# Editing a minibinder against a bacterial YbaK/aminoacyl-tRNA synthetase-associated domain-containing protein

Target, YbaK/aminoacyl-tRNA synthetase-associated domain-containing protein: MNRIGQSKVYDTLNALGITFDYLEHPAAPTIEIAKQYWTNLESTHCKNLFFRNHKGNRHYLVIFDCDQNLAIHDLEHLLKQGKLSFASEKRMVKYLGLYPGSVSPFGLVNDTEHHVYVFLDENLKKANKLSFHPNDNRASIAIKTEDFIRYMNATGNGYEWIKLYGEKEG

Starting minibinder, the first parent sequence: MMTKKEEIEELLSIVFDIVSKPIEAAYEMGYIKKPEEYMEIIDEIEEIIKKLVEFDLVSYEELKELIKKKSPKELRKILKKKLKKN

Structures and outcomes alike are computed, not measured: each edit's effect on binding is judged from a predicted structure of the complex and the scores given to its interface.

## Trial 1: M39I and E40D

Q: Binder residues M39 and E40 are neighbors on helix 2. M39 packs against target residues F86 and S88. E40 lies against S88 and K90, and its side chain hydrogen-bonds to the backbone of E89 and K90. What happens when M39 becomes isoleucine and E40 becomes aspartate?

A: The pair is expected to reduce affinity greatly. The model no longer places the binder with any confidence, so no new contacts can be read. Aspartate keeps the charge of glutamate but is shorter, which may cost it those hydrogen bonds. The two edits came together, so the blame can't be divided. The parent sequence stays as it was.

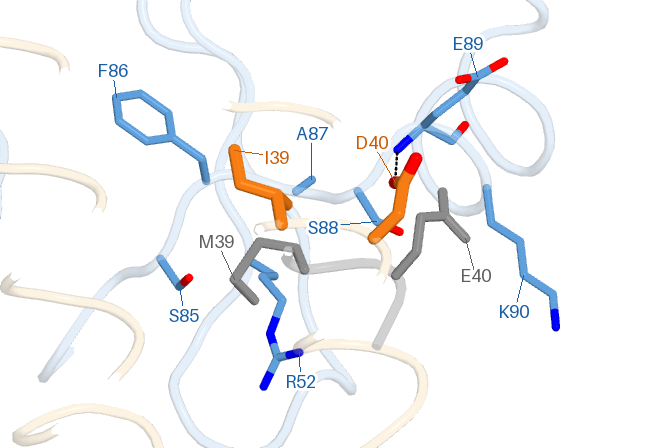
Close-up of M39I and E40D, with the old side chains gray, the new ones orange and target residues R52, S85, F86, A87, S88, E89 and K90 blue. Here and below, any dashes link polar atoms that lie close in one sampled model; some don't hold up in repeat predictions, and the text doesn't count them.

## Trial 2: T3S

Q: T3 sits in the loop before helix 1 and has no steady contact with the target. Does trimming it to serine, another small polar residue, matter?

A: The modelled interaction gets stronger, by a plain margin. S3 has no steady target contact either, so the contacts don't explain the gain. T3S is carried forward into the parent sequence, which is always the best design so far.

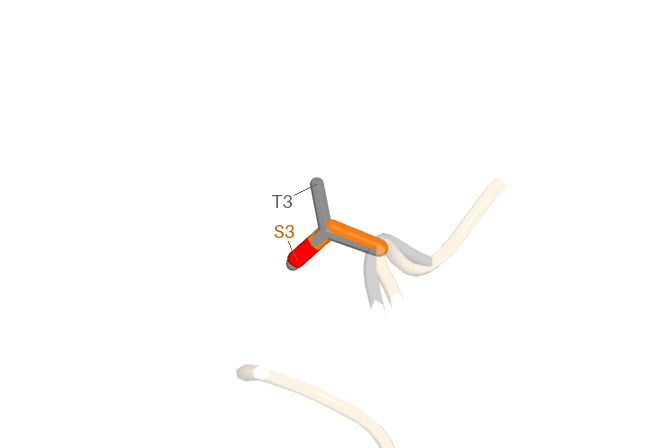
Close-up of T3S, with the old binder laid onto the new pose and no target residue close enough to be drawn.

## Trial 3: E28L and E36N

Q: On helix 1, E28 packs against the target's A71 and its side chain hydrogen-bonds to the backbone of I72. On helix 2, E36 packs against S88 and P100. What if E28 becomes leucine and E36 becomes asparagine?

A: Compared with the parent sequence, this version is predicted to bind less well, a plain loss. L28 makes only slight contact with I72, while N36 shifts to E89, packing there and hydrogen-bonding to its backbone. Elsewhere, binder residue E9 gains a salt bridge with K55, but Y27 and P35 both lose F86. Leucine's side chain can't hydrogen-bond, which may be part of the cost, though the edits aren't separated. Neither is kept.

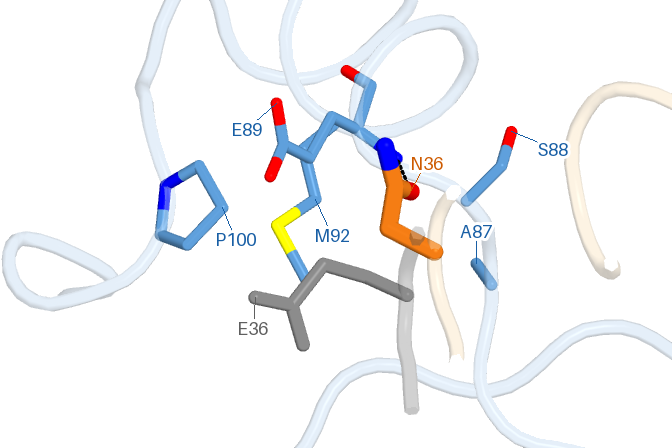
Close-up of E36N, with target residues A87, S88, E89, M92 and P100.

## Trial 4: D43S

Q: D43, on helix 2, forms salt bridges with the target's R52 and R91 and hydrogen-bonds to S88. Can serine, small and uncharged, stand in for it?

A: A large drop in affinity is expected, and the binder's position becomes uncertain in the model. Serine can still hydrogen-bond, but it has no charge to offer two arginines, a likely reason for the loss. The parent sequence keeps D43.

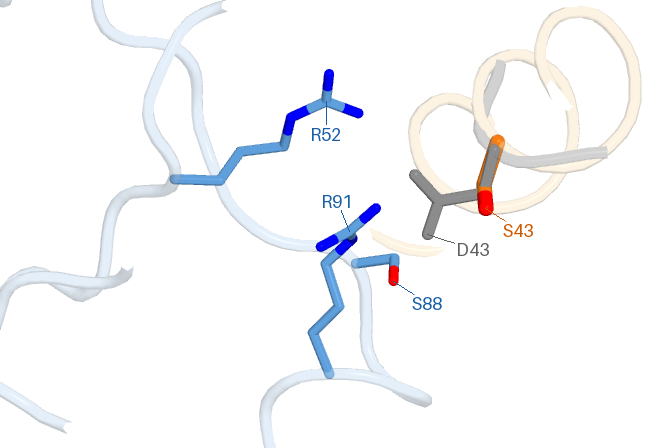
Close-up of D43S, with the variant laid onto the earlier design's pose and target residues R52, S88 and R91.

## Trial 5: E24S and M39K

Q: E24, on helix 1, packs against I72, S85 and F86, although its negative charge lies close to that of the target's E76. M39, on helix 2, packs against F86 and S88. What do serine at 24 and lysine at 39 do together?

A: The modelled interaction becomes much weaker than the parent's, with no trustworthy placement of the binder. One plausible factor is lysine's positive charge, a poor match for the aromatic F86, but E24S may contribute as much or more. Both edits are dropped.

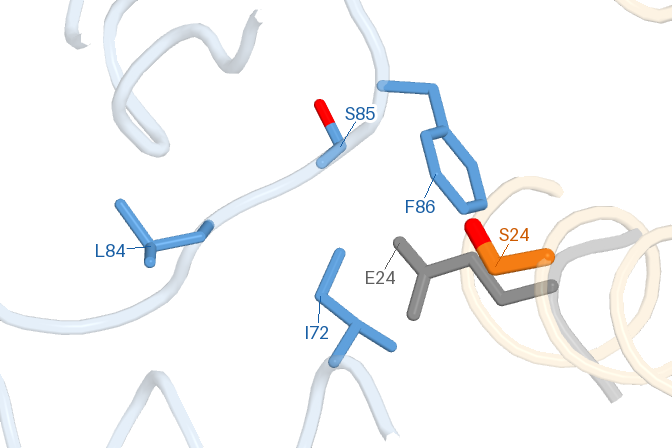
Close-up of E24S, with the variant laid onto the earlier design's pose and target residues I72, L84, S85 and F86.

## Trial 6: D43K

Q: D43 returns, still bridging R52 and R91 and hydrogen-bonding to S88. This time it becomes lysine. How does a reversed charge fare?

A: Affinity is again expected to fall sharply, and the model can't settle on a pose. Lysine would set a positive charge near two arginines, so repulsion probably joins the loss of the salt bridges. The parent sequence is unchanged.

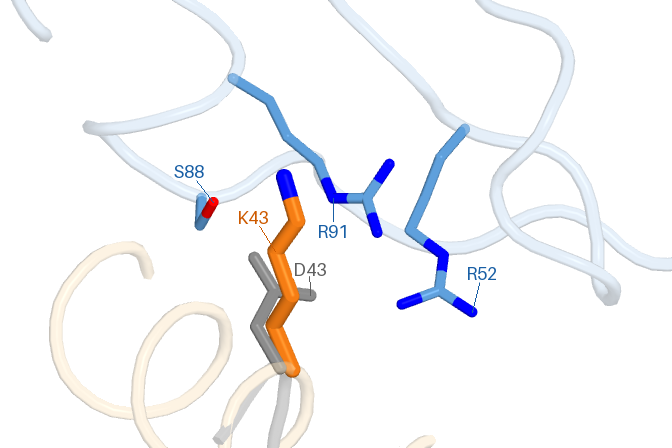
Close-up of D43K, with the variant laid onto the earlier design's pose and target residues R52, S88 and R91.

## Trial 7: E28K

Q: E28, on helix 1, packs against A71 and hydrogen-bonds through its side chain to the backbone of I72. What does a single edit to lysine do here?

A: It is expected to reduce affinity by a large margin, and the predicted pose loses its confidence. Lysine is also long and polar, so the reversed charge is the likelier culprit, but without a reliable pose this remains a guess. E28 stays.

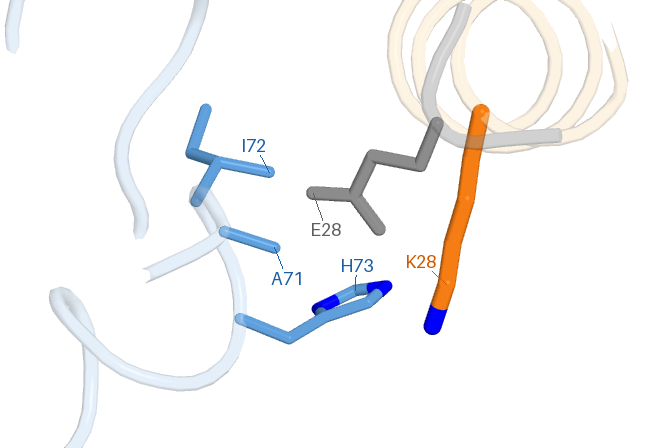
Close-up of E28K, with target residues A71, I72 and H73.

## Trial 8: E40K

Q: E40, on helix 2, packs against S88 and K90, and its side chain hydrogen-bonds to the backbone of E89 and K90. Would lysine serve at this position?

A: The modelled interaction gets far stronger, even though K40 itself touches only S88, and lightly. Other binder residues gain contacts: E9 with K55, F16 with R52 and Y27 with I72. E36 loses its packing on S88, and D43 its packing on R91. A positive charge may suit the neighborhood of the acidic E89 better than a negative one, but no direct K40–E89 contact appears to confirm it. E40K joins T3S in the parent sequence.

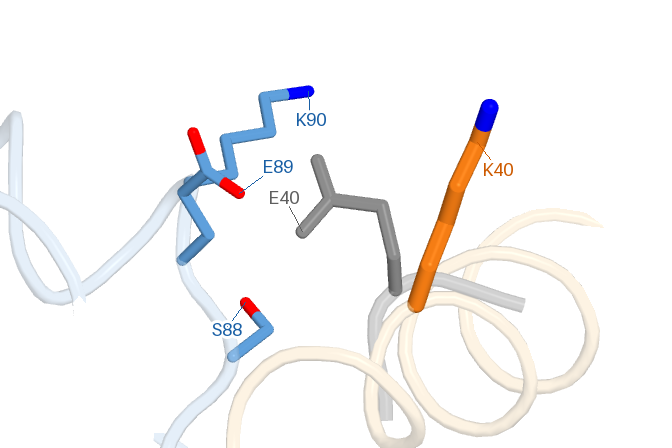
Close-up of E40K, with target residues S88, E89 and K90.

## Trial 9: L12W

Q: L12, on helix 1, makes only light contact with the target's R52 and H54. Does a large aromatic side chain make more of the spot?

A: No: tryptophan is expected to reduce affinity greatly against the parent, and the complex is no longer modelled with confidence. Its bulk may not fit where leucine only grazes the target. L12 is retained.

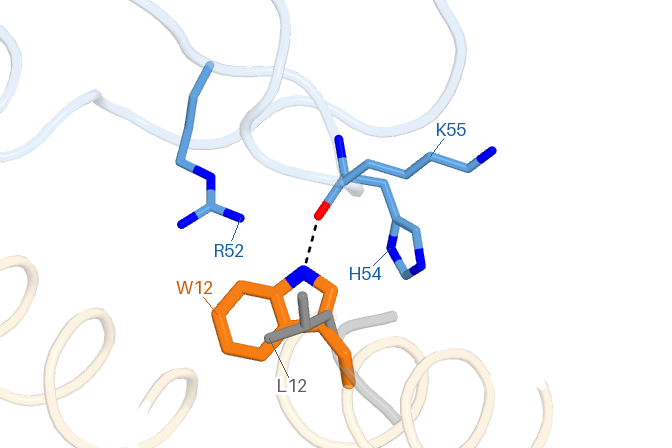
Close-up of L12W, with target residues R52, H54 and K55.

## Trial 10: E36Q and M39A

Q: Both residues lie on helix 2. In the current parent, E36 packs against A87, M92 and P100, and M39 against F86, A87 and S88. What if E36 becomes glutamine and M39 becomes alanine?

A: Together they are expected to enhance affinity, a plain gain. Q36 packs against S88, M92 and P100, and A39 still reaches F86 and S88 despite its small size. On helix 1, S20 gains packing on S85. Glutamine keeps much of glutamate's size without its charge, which may suit this mostly uncharged patch. Neither edit can be credited alone, and both are carried forward.

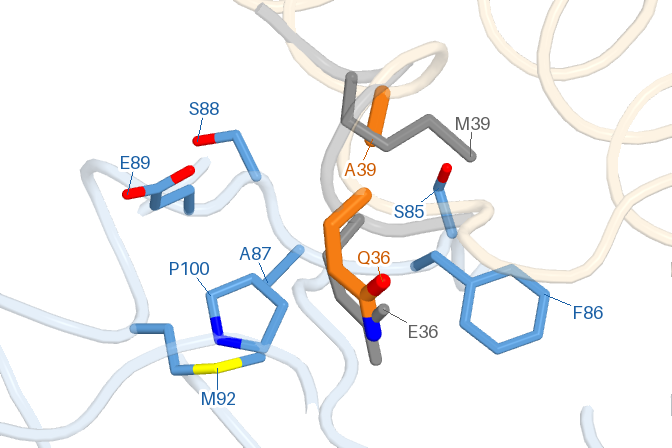
Close-up of E36Q and M39A, with target residues S85, F86, A87, S88, E89, M92 and P100.

## Trial 11: E9D and E46D

Q: E9, on helix 1, packs against K55, and E46, on helix 2, forms salt bridges with R52 and R91. Both become aspartate, with the same charge on a shorter side chain. Is charge enough?

A: Apparently not. The predicted interaction is much weaker than the parent's, and the binder's placement is unreliable. Shorter reach is a reasonable suspect at both positions, but this pair can't say which matters more. The parent sequence stands.

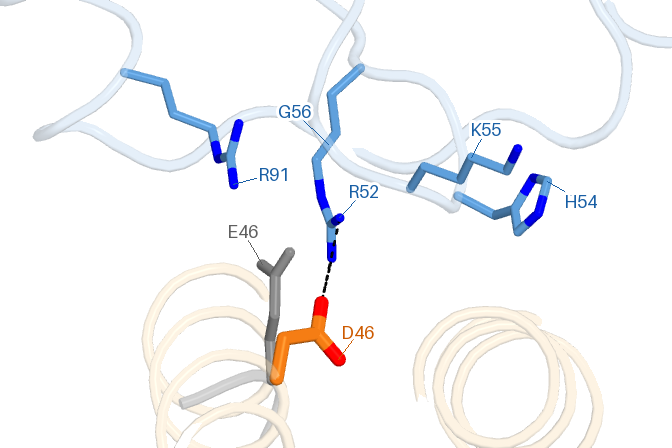
Close-up of E46D, with target residues R52, H54, K55, G56 and R91.

## Trial 12: E9D

Q: Here E9, which packs against K55 from helix 1, becomes aspartate on its own. Is this edit tolerated while E46 is intact?

A: A large loss of affinity is expected from this edit alone, again without a confident pose. Since the negative charge is kept, the shorter side chain is the likely problem. E9 remains.

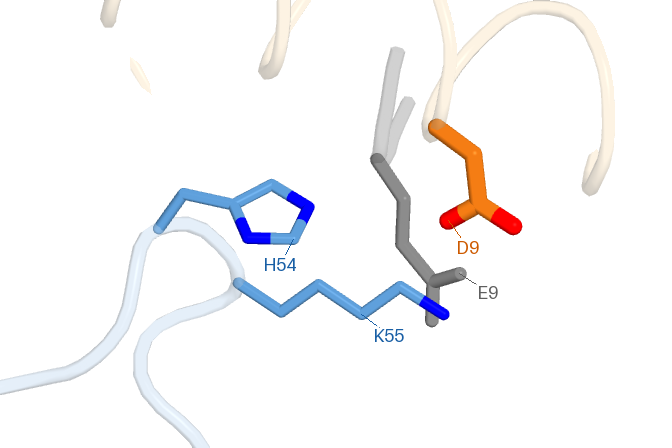
Close-up of E9D, with target residues H54 and K55.

## Trial 13: S13P and E46R

Q: S13, on helix 1, packs against H54 and hydrogen-bonds to K83 through both its backbone and its side chain. E46, on helix 2, bridges R52 and R91. What follows from proline at 13 and arginine at 46?

A: The modelled interaction weakens greatly, and no dependable pose emerges. Proline tends to disrupt helices, and arginine would bring a positive charge toward two others. Either could do the damage, and the trial doesn't separate them. Neither enters the parent sequence.

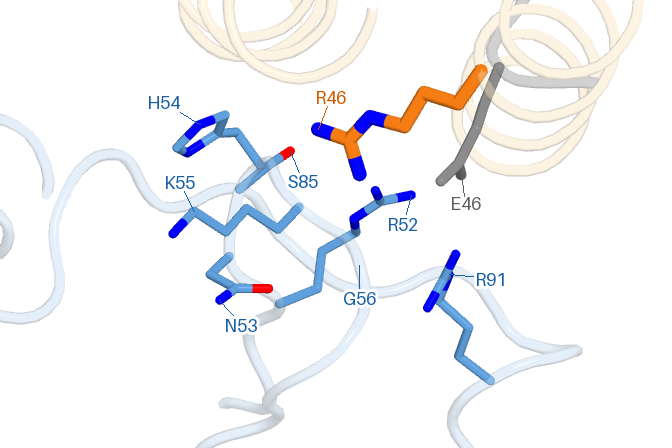
Close-up of E46R, with the variant laid onto the earlier design's pose and target residues R52, N53, H54, K55, G56, S85 and R91.

## Trial 14: E46D

Q: With E9 intact, E46 alone becomes aspartate. Can the shorter acid still hold both R52 and R91?

A: It holds only R52, and affinity is expected to be far lower than the parent's. K21 and E24 gain contacts with L84 and S85, but E9 loses K55, and S13 loses both its packing on H54 and its backbone hydrogen bond to K83. Aspartate's shorter reach probably explains the missing bridge to R91. E46 is kept.

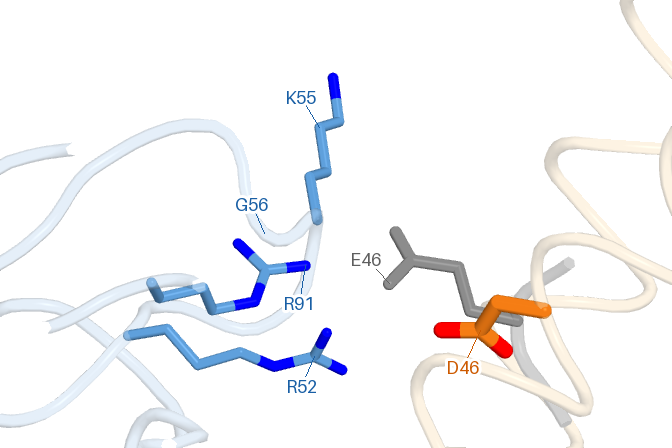
Close-up of E46D, with target residues R52, K55, G56 and R91.

## Trial 15: I42L

Q: I42, on helix 2, lightly touches R52 and S85. Does leucine, equally greasy but differently branched, change anything?

A: The prediction is a large loss of affinity, yet L42 makes the same light contacts. The only listed change is that S20 no longer packs against S85, which hardly accounts for so big a drop. The parent sequence keeps I42.

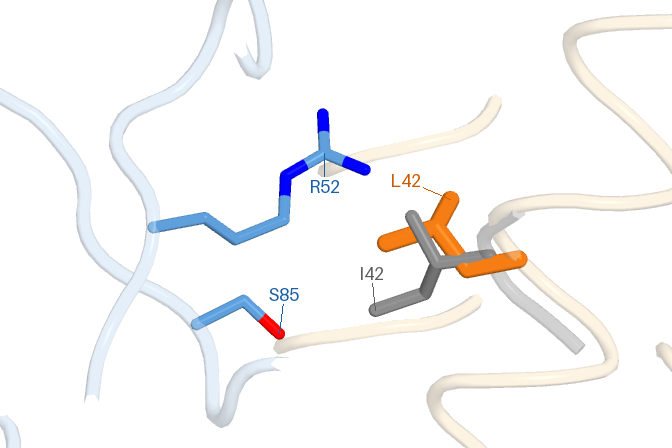
Close-up of I42L, with target residues R52 and S85.

## Trial 16: Y31D

Q: Y31 lies in the loop between helices 1 and 2, with no steady target contact. What happens when this aromatic residue becomes a charged aspartate?

A: The modelled interaction turns much weaker. D31 doesn't touch the target either, but contacts on helix 1 shift: I23 gains F86, while E9 loses K55, S13 its backbone hydrogen bond to K83, and S20 its hydrogen bond to S85. Swapping an aromatic ring for a charge may disturb the binder itself, though the contacts can't prove that. Y31 stays.

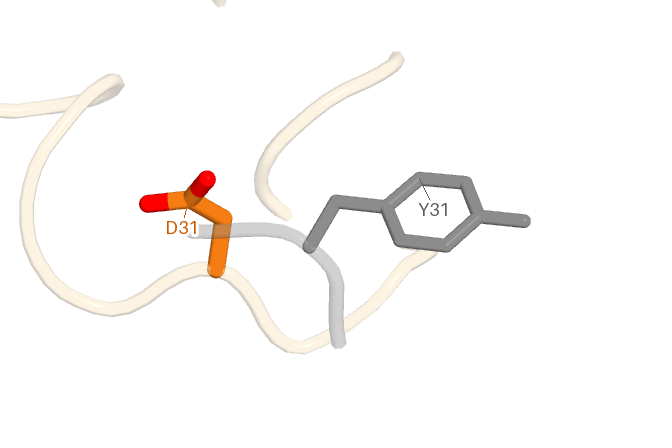
Close-up of Y31D, with no target residue close enough to be drawn.

## Trial 17: I42Y

Q: I42, lightly touching R52 and S85, now becomes tyrosine. Does a larger, aromatic side chain help?

A: Y42 does pack against R52, but affinity is still expected to fall far below the parent's. E9 loses K55, and S13 loses H54 and its backbone hydrogen bond to K83. The added bulk may gain one contact at the expense of others. The edit is set aside.

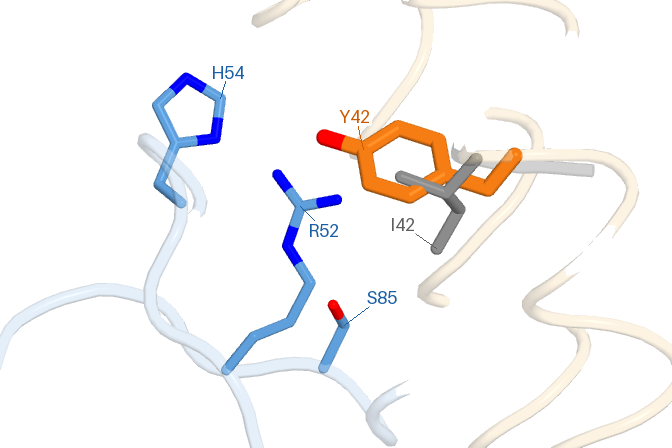
Close-up of I42Y, with target residues R52, H54 and S85.

## Trial 18: E28Q

Q: E28 packs against A71 and I72, and its side chain hydrogen-bonds to the backbone of I72. What if glutamine takes its place, similar in size but uncharged?

A: Predicted affinity is about level with the parent's. Q28 hydrogen-bonds to the backbone of both L70 and I72, though the packing is gone. A polar side chain of this size seems able to do the job without a negative charge. With no clear gain, E28 stays in the parent sequence.

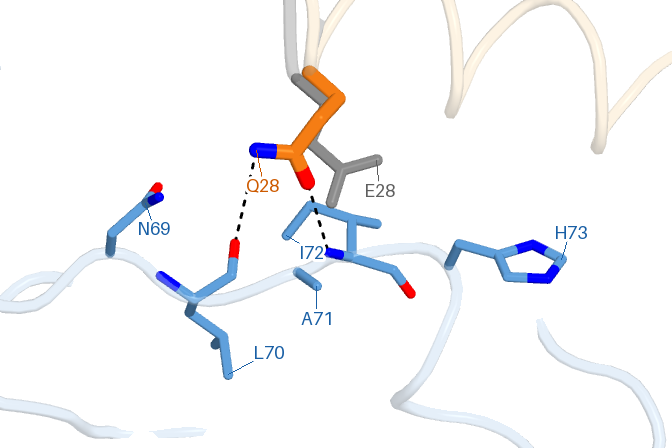
Close-up of E28Q, with target residues N69, L70, A71, I72 and H73.

## The final design: T3S, E36Q, M39A and E40K

The best design carries these four edits, and its modelled interaction is far stronger than the starting binder's.

Final sequence: MMSKKEEIEELLSIVFDIVSKPIEAAYEMGYIKKPQEYAKIIDEIEEIIKKLVEFDLVSYEELKELIKKKSPKELRKILKKKLKKN

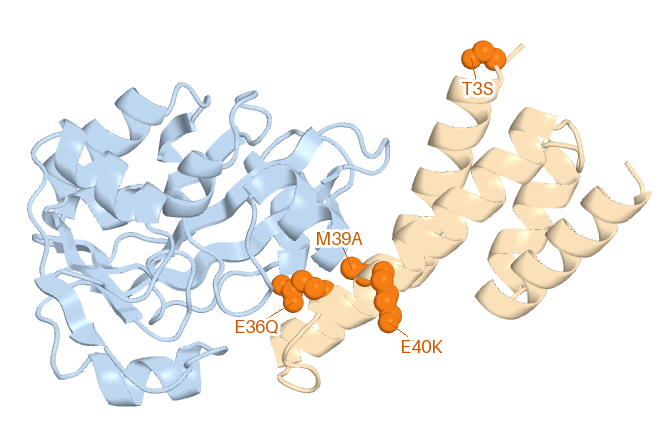
The whole final complex, with the target pale blue, the binder pale orange and the side chains that differ from the start shown as orange spheres.

## What this target wants from a binder

The predictions favor acidic side chains facing the target's basic residues. D43 and E46 on helix 2 bridge R52 and R91. D43 fails as serine or lysine, and E46 does poorly as aspartate, so length appears to matter as well as charge. On helix 1, E9 also needs its full length beside K55, while D17 bridges K83 but was never varied.

Between these charges, F16, Y27 and P35 supply the greasy contacts, with F86 a shared surface for the last two. They too are untested. Position 39 accepts a small alanine against F86 and S88; isoleucine and lysine appeared only in losing pairs, so their own effects stay unclear. Position 36 seems to suit glutamine, though that gain is shared with M39A.

At position 28, the predictions favor glutamate or glutamine, which can hydrogen-bond to the target's backbone, and disfavor lysine. At position 40, lysine is strongly favored over glutamate, for reasons the contacts only partly show.

What to avoid, on these predictions, is positive charge near R52 and R91, shortened acids at 9 and 46, and changes at L12, I42 and Y31. Those three touch the target lightly or not at all, yet every edit tried there brings a large predicted loss: a residue needn't grip the target to matter.